Reading an antibody interface with a NO VEIN domain protein, round by round

The target, a NO VEIN domain-containing protein from Actinomycetes: MAEPRRRRPGRGYRLNTAERLAIEQHAVRLACQYLEELQFTTIKDVGSTESYDIDARKEGQRLYVEVKGTVSAGAEVILTKAEVDLHKACYPNTALIVVHSITLARGEKPVASGGILTVISPWAPGDAALTPIAYRYAVEGH

The starting antibody Fv, heavy and light variable domains: VH: EVQLQESGAELVRPGTSVKMSCKAAGYTFTDYVMGWVKQRPGHGLEWIGDIALENGKTNYNEKFKGKATLTADTSSSTAYMQLSSLTSEDSALYYCARLSVKRPSYYDYWGQGTLVTVSA VL: DIVMTQSPASLSASVGETVTITCRASENIVNNLTWYQQKQGKSPQLLVYNANNLAEGVPSRFSGSGSGTQFSLKINSLQPEDFGSYYCQHNLFMQMTFGTGTKLEIK

The two are predicted to dock like this:
Amino acid sequence: MAEPRRRRPGRGYRLNTAERLAIEQHAVRLACQYLEELQFTTIKDVGSTESYDIDARKEGQRLYVEVKGTVSAGAEVILTKAEVDLHKACYPNTALIVVHSITLARGEKPVASGGILTVISPWAPGDAALTPIAYRYAVEGH
Amino acid sequence: EVQLQESGAELVRPGTSVKMSCKAAGYTFTDYVMGWVKQRPGHGLEWIGDIALENGKTNYNEKFKGKATLTADTSSSTAYMQLSSLTSEDSALYYCARLSVKRPSYYDYWGQGTLVTVSA
Amino acid sequence: DIVMTQSPASLSASVGETVTITCRASENIVNNLTWYQQKQGKSPQLLVYNANNLAEGVPSRFSGSGSGTQFSLKINSLQPEDFGSYYCQHNLFMQMTFGTGTKLEIK
Repeated sequence: MAEPRRRRPGRGYRLNTAERLAIEQHAVRLACQYLEELQFTTIKDVGSTESYDIDARKEGQRLYVEVKGTVSAGAEVILTKAEVDLHKACYPNTALIVVHSITLARGEKPVASGGILTVISPWAPGDAALTPIAYRYAVEGH
Repeated sequence: EVQLQESGAELVRPGTSVKMSCKAAGYTFTDYVMGWVKQRPGHGLEWIGDIALENGKTNYNEKFKGKATLTADTSSSTAYMQLSSLTSEDSALYYCARLSVKRPSYYDYWGQGTLVTVSA
Repeated sequence: DIVMTQSPASLSASVGETVTITCRASENIVNNLTWYQQKQGKSPQLLVYNANNLAEGVPSRFSGSGSGTQFSLKINSLQPEDFGSYYCQHNLFMQMTFGTGTKLEIK
């Protein structure tokens, strides 16, 4: 969604690929900065197609960290089933960091700045807080 | 109408174990995390640990590892805490409390407390 | 470990006065600070969450503020039902810590 996304469009109705990447990279950078301030060593999960995940480690402690960046107030985020399943299974070694209210300077080379962190850890995404938004339907059985 | 009903007061001897319960009503038990908190006069509130009720995963304060054991029975919507090797330091009021799911950084509902008295 | 230092430990005040209680965290907890009220003989009750959000049913004379490492709870125009103990708390990174408490007594 959007912002939470996305029902009263403004100028430039949607973020383009470069803008989404700028927001995501900025959010992960701020999340890593915060975790490192708290003495964690952070390892970014390369190859994710949906969002960056951080493996954060501190003596005797390991966290799986999901990071979401948005220009909106961040009242809701989109999670895949895999993300939900991981964080339920790995509780209490889990965190969600939402970097919201990010300022985006649009243009030829978009720049993200600012942002306010919401940090939830340990994090167990309970079914009461989840709404399904998509299903895969098998059209051809065998 | 969330309700957390804890078991009654316990008078127990040093060196024994005690198991107390926290029965939940008014919500879907397995959607939440249940925490346990100790209160002694003059010592304020002290976190013991929590249990994620969907899968039974626990998180303990290091001070209470080996002292407290958290379990649950989802069919009866009841969380349990067992304290072992009791000493007079374990005499306290023990609360269960539900962790909020939307921003699970705080306890939104508390039980009435179980008083444990350890005396020789 | 993140240590929560709460001050004052106790305080006497009259009905109608305004009081402020502080809570300091040893590390940056962003806004993950909760205030609980505990009246004598009762369980703790949620008062403020995420540093400055009042829980349902809490009178507007209560307000929370702060972020990072320094937080305050302010009670304007104290009422007789406000006397009791107040605790701050954080829950981050597999740790939950309560402050040592502030006992608010009638003068």

The site includes helical residues such as Tyr34, Leu38 and Lys88, strand residues such as Leu63, Val119 and Ile120, and loop residues such as Tyr91, Pro92 and Ser121. Antibody residues carry the prefix H: or L:, while target residues have none. Numbering runs sequentially along each chain and follows no antibody scheme.

All structures and binding outcomes here are computed, and none has been measured. Each round makes one or more substitutions in the reference, the best design so far, and is compared with it.

What does L:Asn28Tyr do in CDR-L1? It is predicted to impair binding. The asparagine rests against Tyr34 and hydrogen-bonds to it through its own backbone. Tyrosine keeps the contact but loses the bond, and neighbouring L:Glu27 leaves Leu38, suggesting that the ring unsettles the loop.

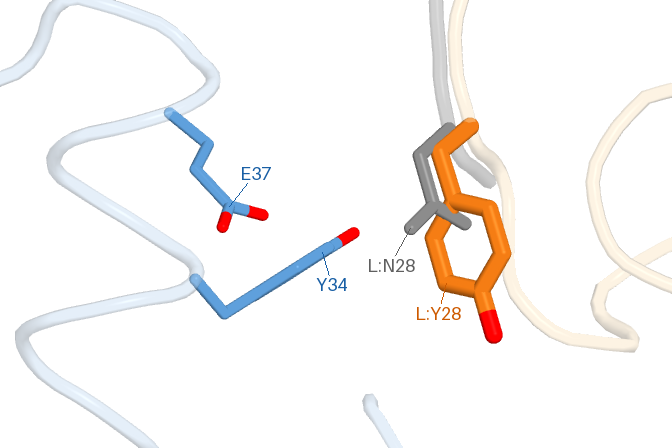
L:Asn28Tyr beside Tyr34 and Glu37, with the old side chain gray, the new one orange and target residues blue. Each close-up shows one of several predicted models, with close polar atoms joined by dashes; the description keeps to bonds found in a majority of the models.

How does H:Asn59Phe fare in CDR-H2? Predicted binding is about the same. Both side chains lie against Pro92, so the ring finds no new partner. H:Asp50 loses its hydrogen bond to Tyr91, and L:Phe93 loses a backbone bond to Ser121, at no evident net cost. The reference stays.

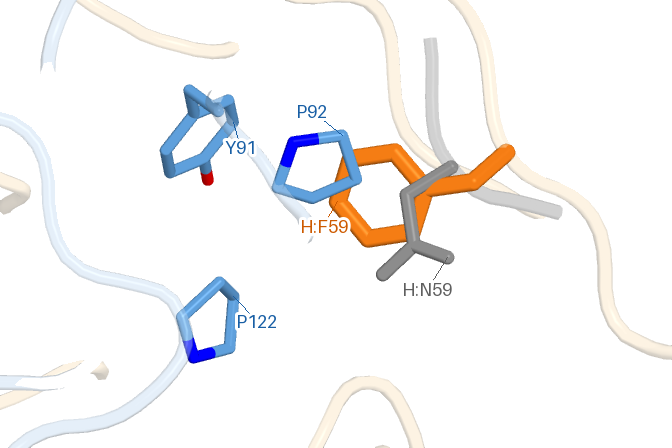
H:Asn59Phe with Tyr91, Pro92 and Pro122.

And H:Asp31Leu, in CDR-H1? This substitution is predicted to impair binding. The aspartate sits near Asp127, a pairing of like charges. Leucine removes that pairing but only grazes Ala128, perhaps leaving a greasy side chain with nowhere to bury itself.

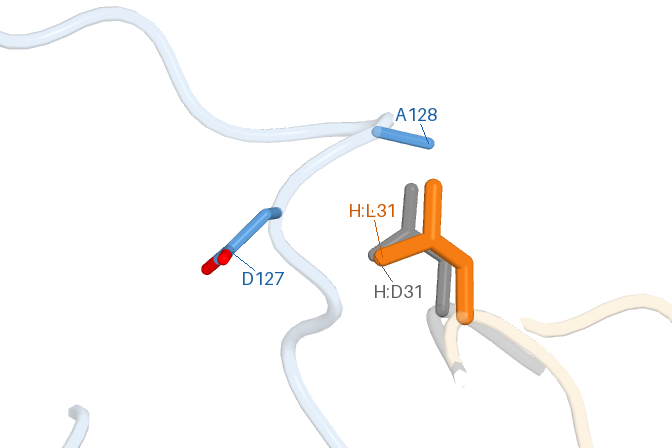
H:Asp31Leu near Asp127 and Ala128.

What follows from L:Phe93Arg in CDR-L3? It is predicted to impair binding severely. The phenylalanine nestles among Tyr34, Leu35, Leu38, Phe40, Leu63, Val119 and Ser121, while its backbone hydrogen-bonds to Gln61 and Ser121. The variant cannot be placed reliably on the target, so its contacts are unknown. A likely reason is that this largely hydrophobic pocket has nothing to compensate a buried charge.

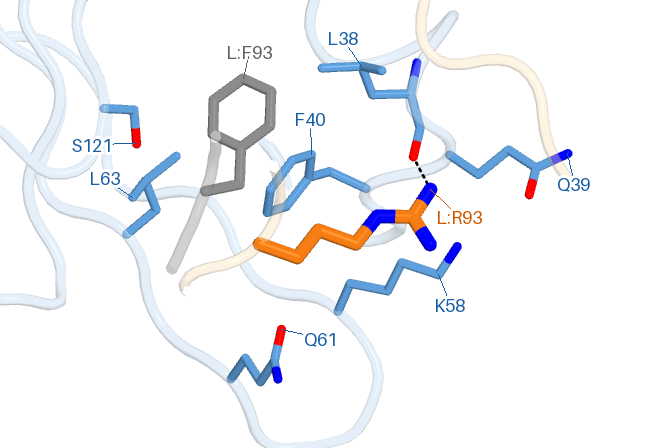
L:Phe93Arg with Leu38, Phe40, Gln61, Leu63 and Ser121.

Does one extra methylene matter in L:Asn32Gln? It does, and is predicted to impair binding. This CDR-L1 asparagine hydrogen-bonds to the backbone of Val119, whereas glutamine merely leans on that residue. L:Asn28 loses Tyr34, and L:Glu27 trades Leu38 for a salt bridge with Lys58. The longer amide seems to displace the loop, and new contacts from H:Asp31 and H:Tyr32 to Ala128 do not make up for it.

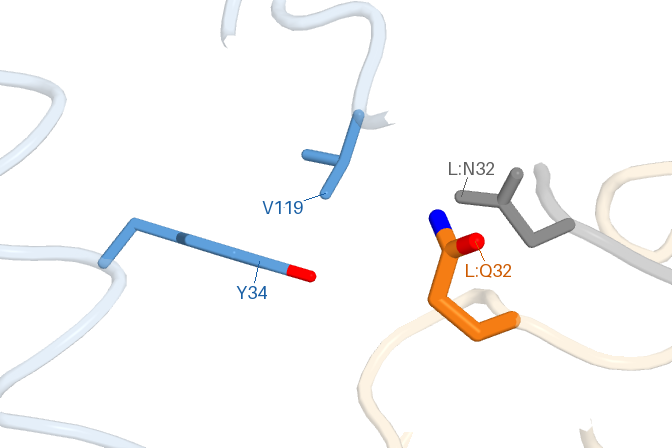
L:Asn32Gln with Tyr34 and Val119.

What about reversing a CDR-L1 charge with L:Glu27Lys? Binding is predicted to change little, and the glutamate stays. Either side chain lies against Leu38. Lysine adds a hydrogen bond to Gln39 but brings its positive charge near Lys58, and these effects may cancel.

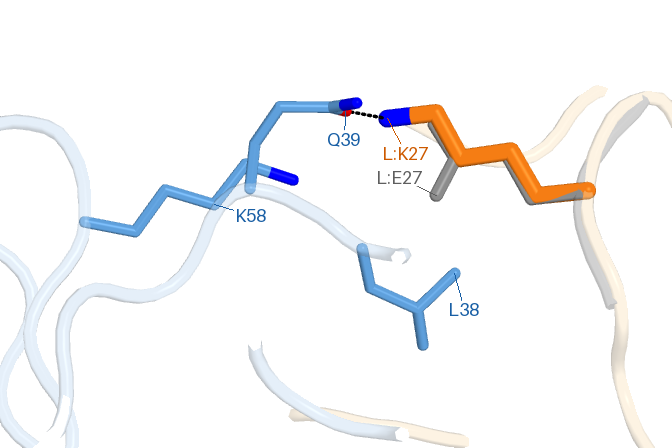
L:Glu27Lys with Leu38, Gln39 and Lys58.

Where does H:Asp31Gly lead? It leaves predicted binding essentially unchanged and is not kept. Glycine removes the like charge near Asp127 and only brushes Gly126. Since neither glycine nor leucine helps, that repulsion is probably a minor matter.

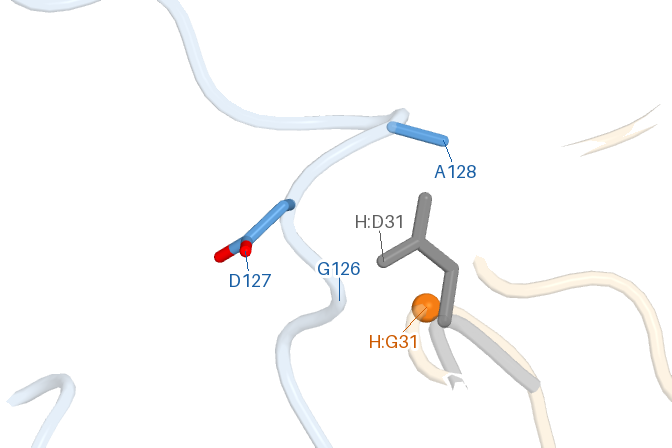
H:Asp31Gly near Gly126, Asp127 and Ala128.

How does CDR-L3 take L:Leu92His? The model predicts that it impairs binding. Leucine sits against Val119, while histidine makes only glancing contact with Leu38 and Ser121, and the H:Asp50 bond to Tyr91 disappears. A polar ring appears to be a poor replacement for an aliphatic side chain here.

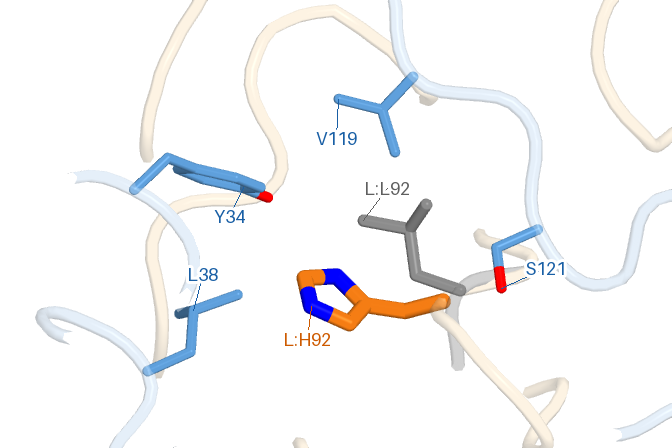
L:Leu92His with Leu38, Val119 and Ser121.

What happens in CDR-H3 with H:Pro104Thr? It is predicted to improve binding, and becomes the reference. Proline touches Ile120 and Trp123. Threonine gives up Trp123, keeps Ile120 and hydrogen-bonds to the backbone of Pro122. Proline has no hydrogen-bond donor, so this new link may explain the gain.

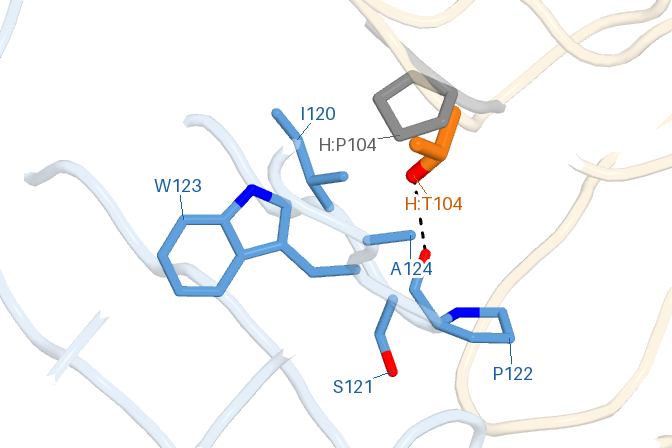
H:Pro104Thr with Ile120, Pro122 and Trp123.

How does L:Leu92His behave in this new background? Once more, it is predicted to impair binding. Histidine now settles against Leu38, and L:Phe93 loses its backbone bonds to Ser121, while H:Asp31 and H:Tyr32 gain contact with Asp127 and Ala128 respectively. Both attempts forfeit the leucine's contact with Val119, making that the likeliest shared cause.

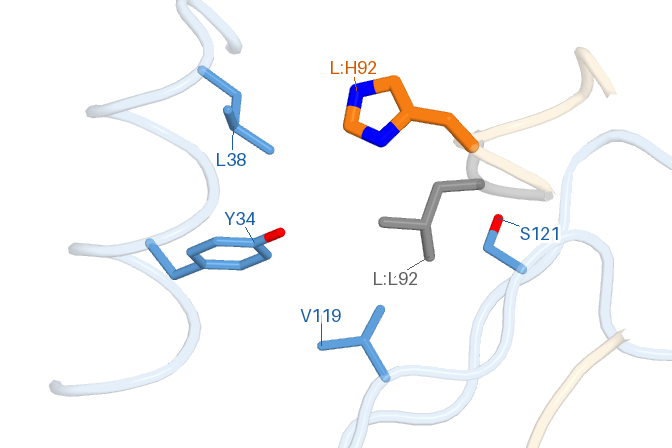
L:Leu92His with Tyr34, Leu38, Val119 and Ser121.

What comes of H:Tyr32Phe + L:Glu27Phe + L:Asn28Trp + L:Phe93Tyr? The combination is predicted to impair binding drastically. In the reference, H:Tyr32 skims Ala128, L:Glu27 meets Leu38, L:Asn28 holds Tyr34 and L:Phe93 fills its pocket. No trustworthy complex emerges for the variant. A hydroxyl in the pocket or large rings in CDR-L1 could be responsible, but this round cannot separate them.

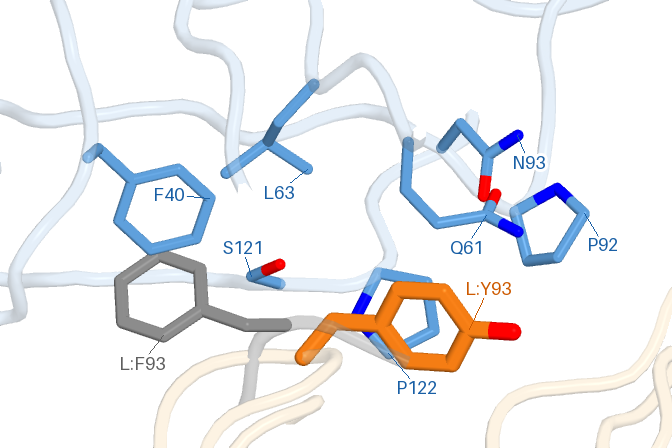
L:Phe93Tyr, one of this round's substitutions, with Phe40, Gln61, Leu63 and Ser121.

What does a longer side chain do in CDR-H2, with H:Ala52Met? The substitution is predicted to improve binding and is carried forward. Alanine reaches only Tyr91, whereas methionine also touches Lys88 and Ala124, apparently filling spare room between them. H:Asp31 gains contact with Asp127 and H:Val101 with Ala129, although H:Glu54 now lies near the like charge of Asp127.

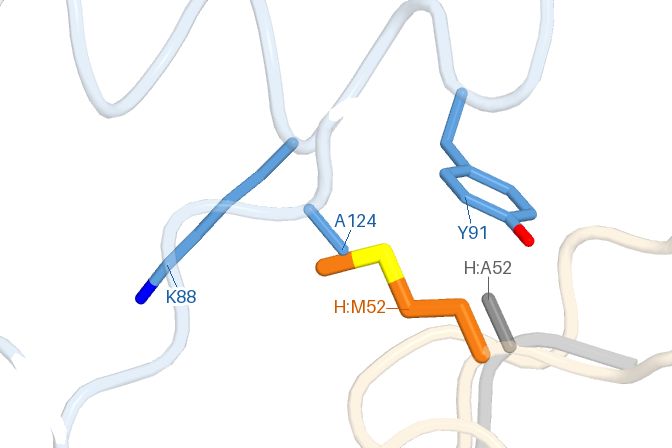
H:Ala52Met with Lys88, Tyr91 and Ala124.

Does the choice of basic residue matter in H:Lys57Arg? Predicted binding hardly moves, so lysine remains. In CDR-H2, it hydrogen-bonds to the backbone of Ala89 and lies along Tyr91. Arginine does the same, adding a bond to the Tyr91 backbone and closer contact with Ala89. The contacts do not explain why these additions bring no gain.

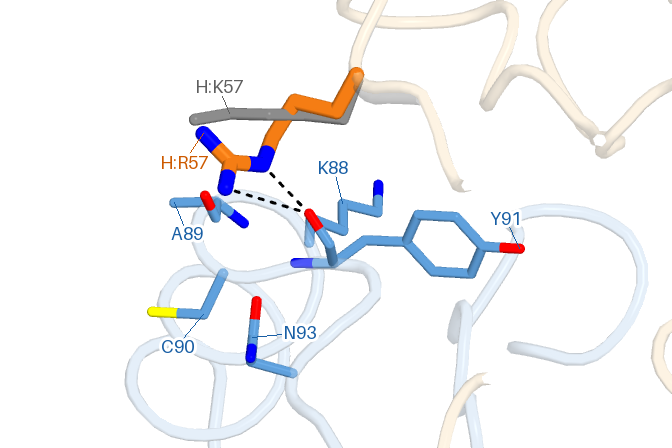
H:Lys57Arg with Ala89 and Tyr91.

And what of L:Met94Gln in CDR-L3? It is predicted to leave binding about level and is not adopted. Methionine touches Gln61, Pro92 and Asn93. Glutamine touches Leu63, Pro92 and Asn93, and hydrogen-bonds to Asn93 and the backbones of Arg62 and Pro92. Polar groups must shed water to form such bonds, which may offset their value.

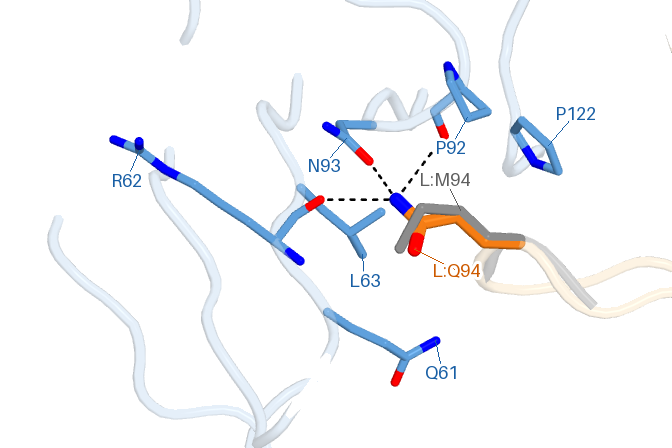
L:Met94Gln with Gln61, Arg62, Leu63, Pro92 and Asn93.

How does H:Val33Phe + H:Met52Phe + H:Thr104Pro + L:Met94Gln compare? The set is predicted to improve binding and becomes the reference. In CDR-H1, H:Phe33 keeps the valine's contact with Tyr91 and adds Ala124. H:Phe52 keeps Lys88, Tyr91 and Ala124 and adds Gly126. H:Thr104 has only a faint contact with Ile120 by this stage, and the restored proline sits against it. L:Gln94 hydrogen-bonds to Gln61, Asn93 and the Pro92 backbone, and touches Leu63 and Pro92.

Nearby, H:Glu54 gains contact with Asp127 and a bond to its backbone, and H:Asn59 reaches Tyr91, while H:Asp31 leaves Asp127 and H:Asp50 loses its bond to Tyr91. Fuller aromatic packing around Tyr91 is a plausible source of the gain, especially as L:Met94Gln alone is neutral, but no single substitution can be credited.

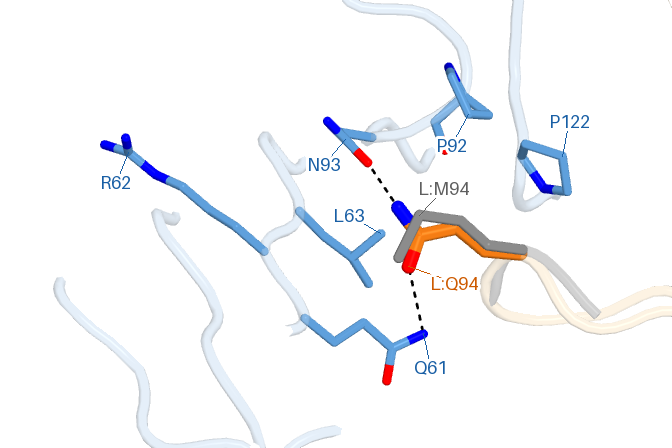
L:Met94Gln, one of this round's substitutions, with Gln61, Leu63, Pro92 and Asn93.

What is the effect of H:Phe52Leu + H:Glu54Asp + H:Thr58Gly + L:Asn28Arg? Together they are predicted to impair binding. H:Leu52 keeps Tyr91 and Ala124 but loses Lys88 and Gly126. H:Asp54 preserves the glutamate's salt bridge with Lys88 but no longer reaches Asp127, and H:Gly58, like the threonine, scarcely meets Tyr91 and Pro92. L:Arg28 retains the interactions with Tyr34 and adds a salt bridge with Glu37.

Elsewhere, H:Lys57 leaves Tyr91 and H:Val101 leaves Ala128, while L:Phe93 gains a backbone bond to Ser121 and L:Gln94 packs against Asn93. The thinner heavy-chain contact may outweigh the light-chain gains, though the individual effects are not isolated.

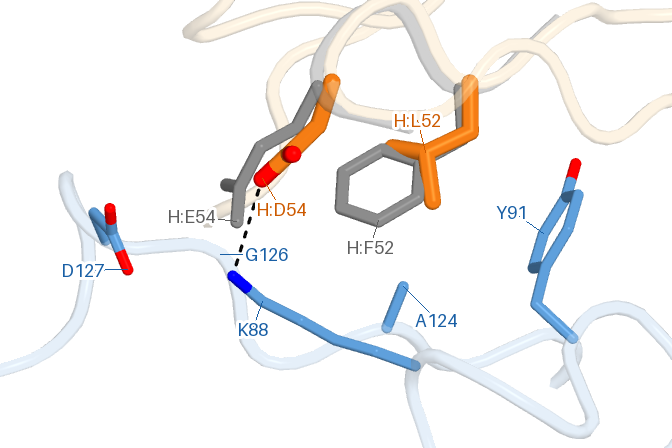
H:Phe52Leu and H:Glu54Asp with Lys88, Tyr91, Ala124, Gly126 and Asp127.

What does H:Glu54Asn + H:Thr58Leu + L:Asn32Tyr + L:Gln94Ser bring? It is predicted to impair binding sharply, and the model finds no dependable placement for it. Asparagine cannot form the H:Glu54 salt bridge with Lys88, and serine is probably too short to reproduce the bonds of L:Gln94. Larger side chains also replace H:Thr58, at the fringe of Tyr91 and Pro92, and L:Asn32, now only just in reach of Val119. Which change matters most is unknown.

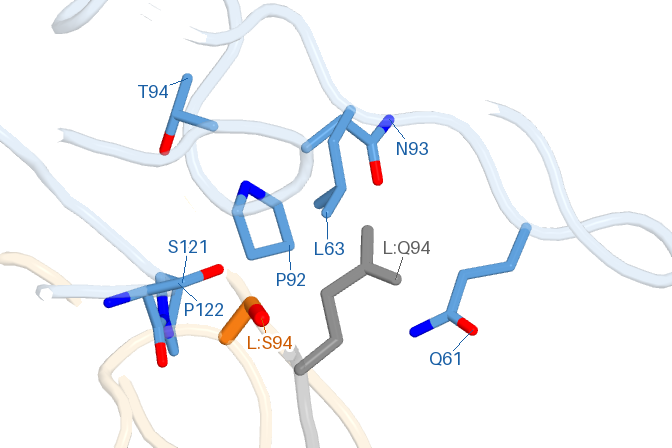
L:Gln94Ser with Gln61, Leu63, Pro92 and Asn93, the variant laid onto the earlier design's pose.

The best design overall is therefore the one produced by H:Val33Phe + H:Met52Phe + H:Thr104Pro + L:Met94Gln. With proline restored, it differs from the start by H:Val33Phe + H:Ala52Phe + L:Met94Gln. It is predicted to bind far better than the start, and its interface is modelled with confidence.

Its sequence: VH: EVQLQESGAELVRPGTSVKMSCKAAGYTFTDYFMGWVKQRPGHGLEWIGDIFLENGKTNYNEKFKGKATLTADTSSSTAYMQLSSLTSEDSALYYCARLSVKRPSYYDYWGQGTLVTVSA VL: DIVMTQSPASLSASVGETVTITCRASENIVNNLTWYQQKQGKSPQLLVYNANNLAEGVPSRFSGSGSGTQFSLKINSLQPEDFGSYYCQHNLFQQMTFGTGTKLEIK

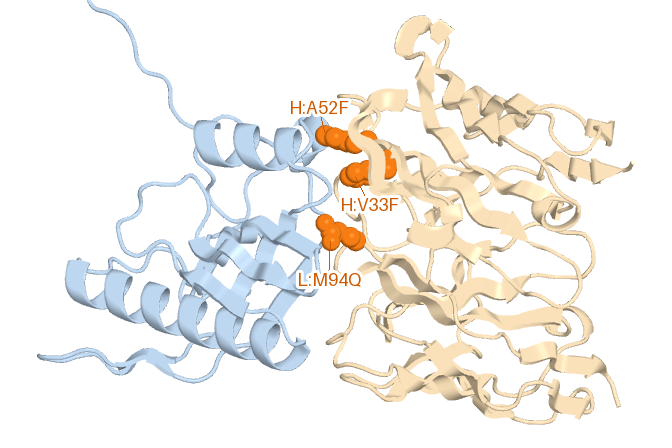
The final complex, with the target pale blue, the binder pale orange and side chains that differ from the start as orange spheres.

For this target, the predictions favor a binder that covers two patches. On the light-chain side, they favor L:Phe93 in the hydrophobic pocket lined by Tyr34, Leu35, Leu38, Phe40, Leu63 and Val119, with its backbone bonded to Ser121. They also favor aliphatic L:Leu92 against Val119 and the small amides L:Asn28 and L:Asn32 near Tyr34 and Val119. Either methionine or glutamine serves at L:94.

On the heavy-chain side, they favor a large hydrophobic side chain at H:52 spanning Lys88, Tyr91 and Ala124, with phenylalanine there and at H:33 in the best design. That design also keeps acidic H:Glu54 paired with Lys88, basic H:Lys57 bonded to the Ala89 backbone, and H:Pro104 against Ile120, where threonine helps in an earlier background.

The predictions argue against arginine in the L:93 pocket, histidine at L:92, tyrosine at L:28, glutamine at L:32 and leucine at H:31. Extra hydrogen bonds at L:27, H:57 and L:94 bring no predicted gain by themselves, so preserving the pocket and filling the space beside Tyr91 looks the more promising course.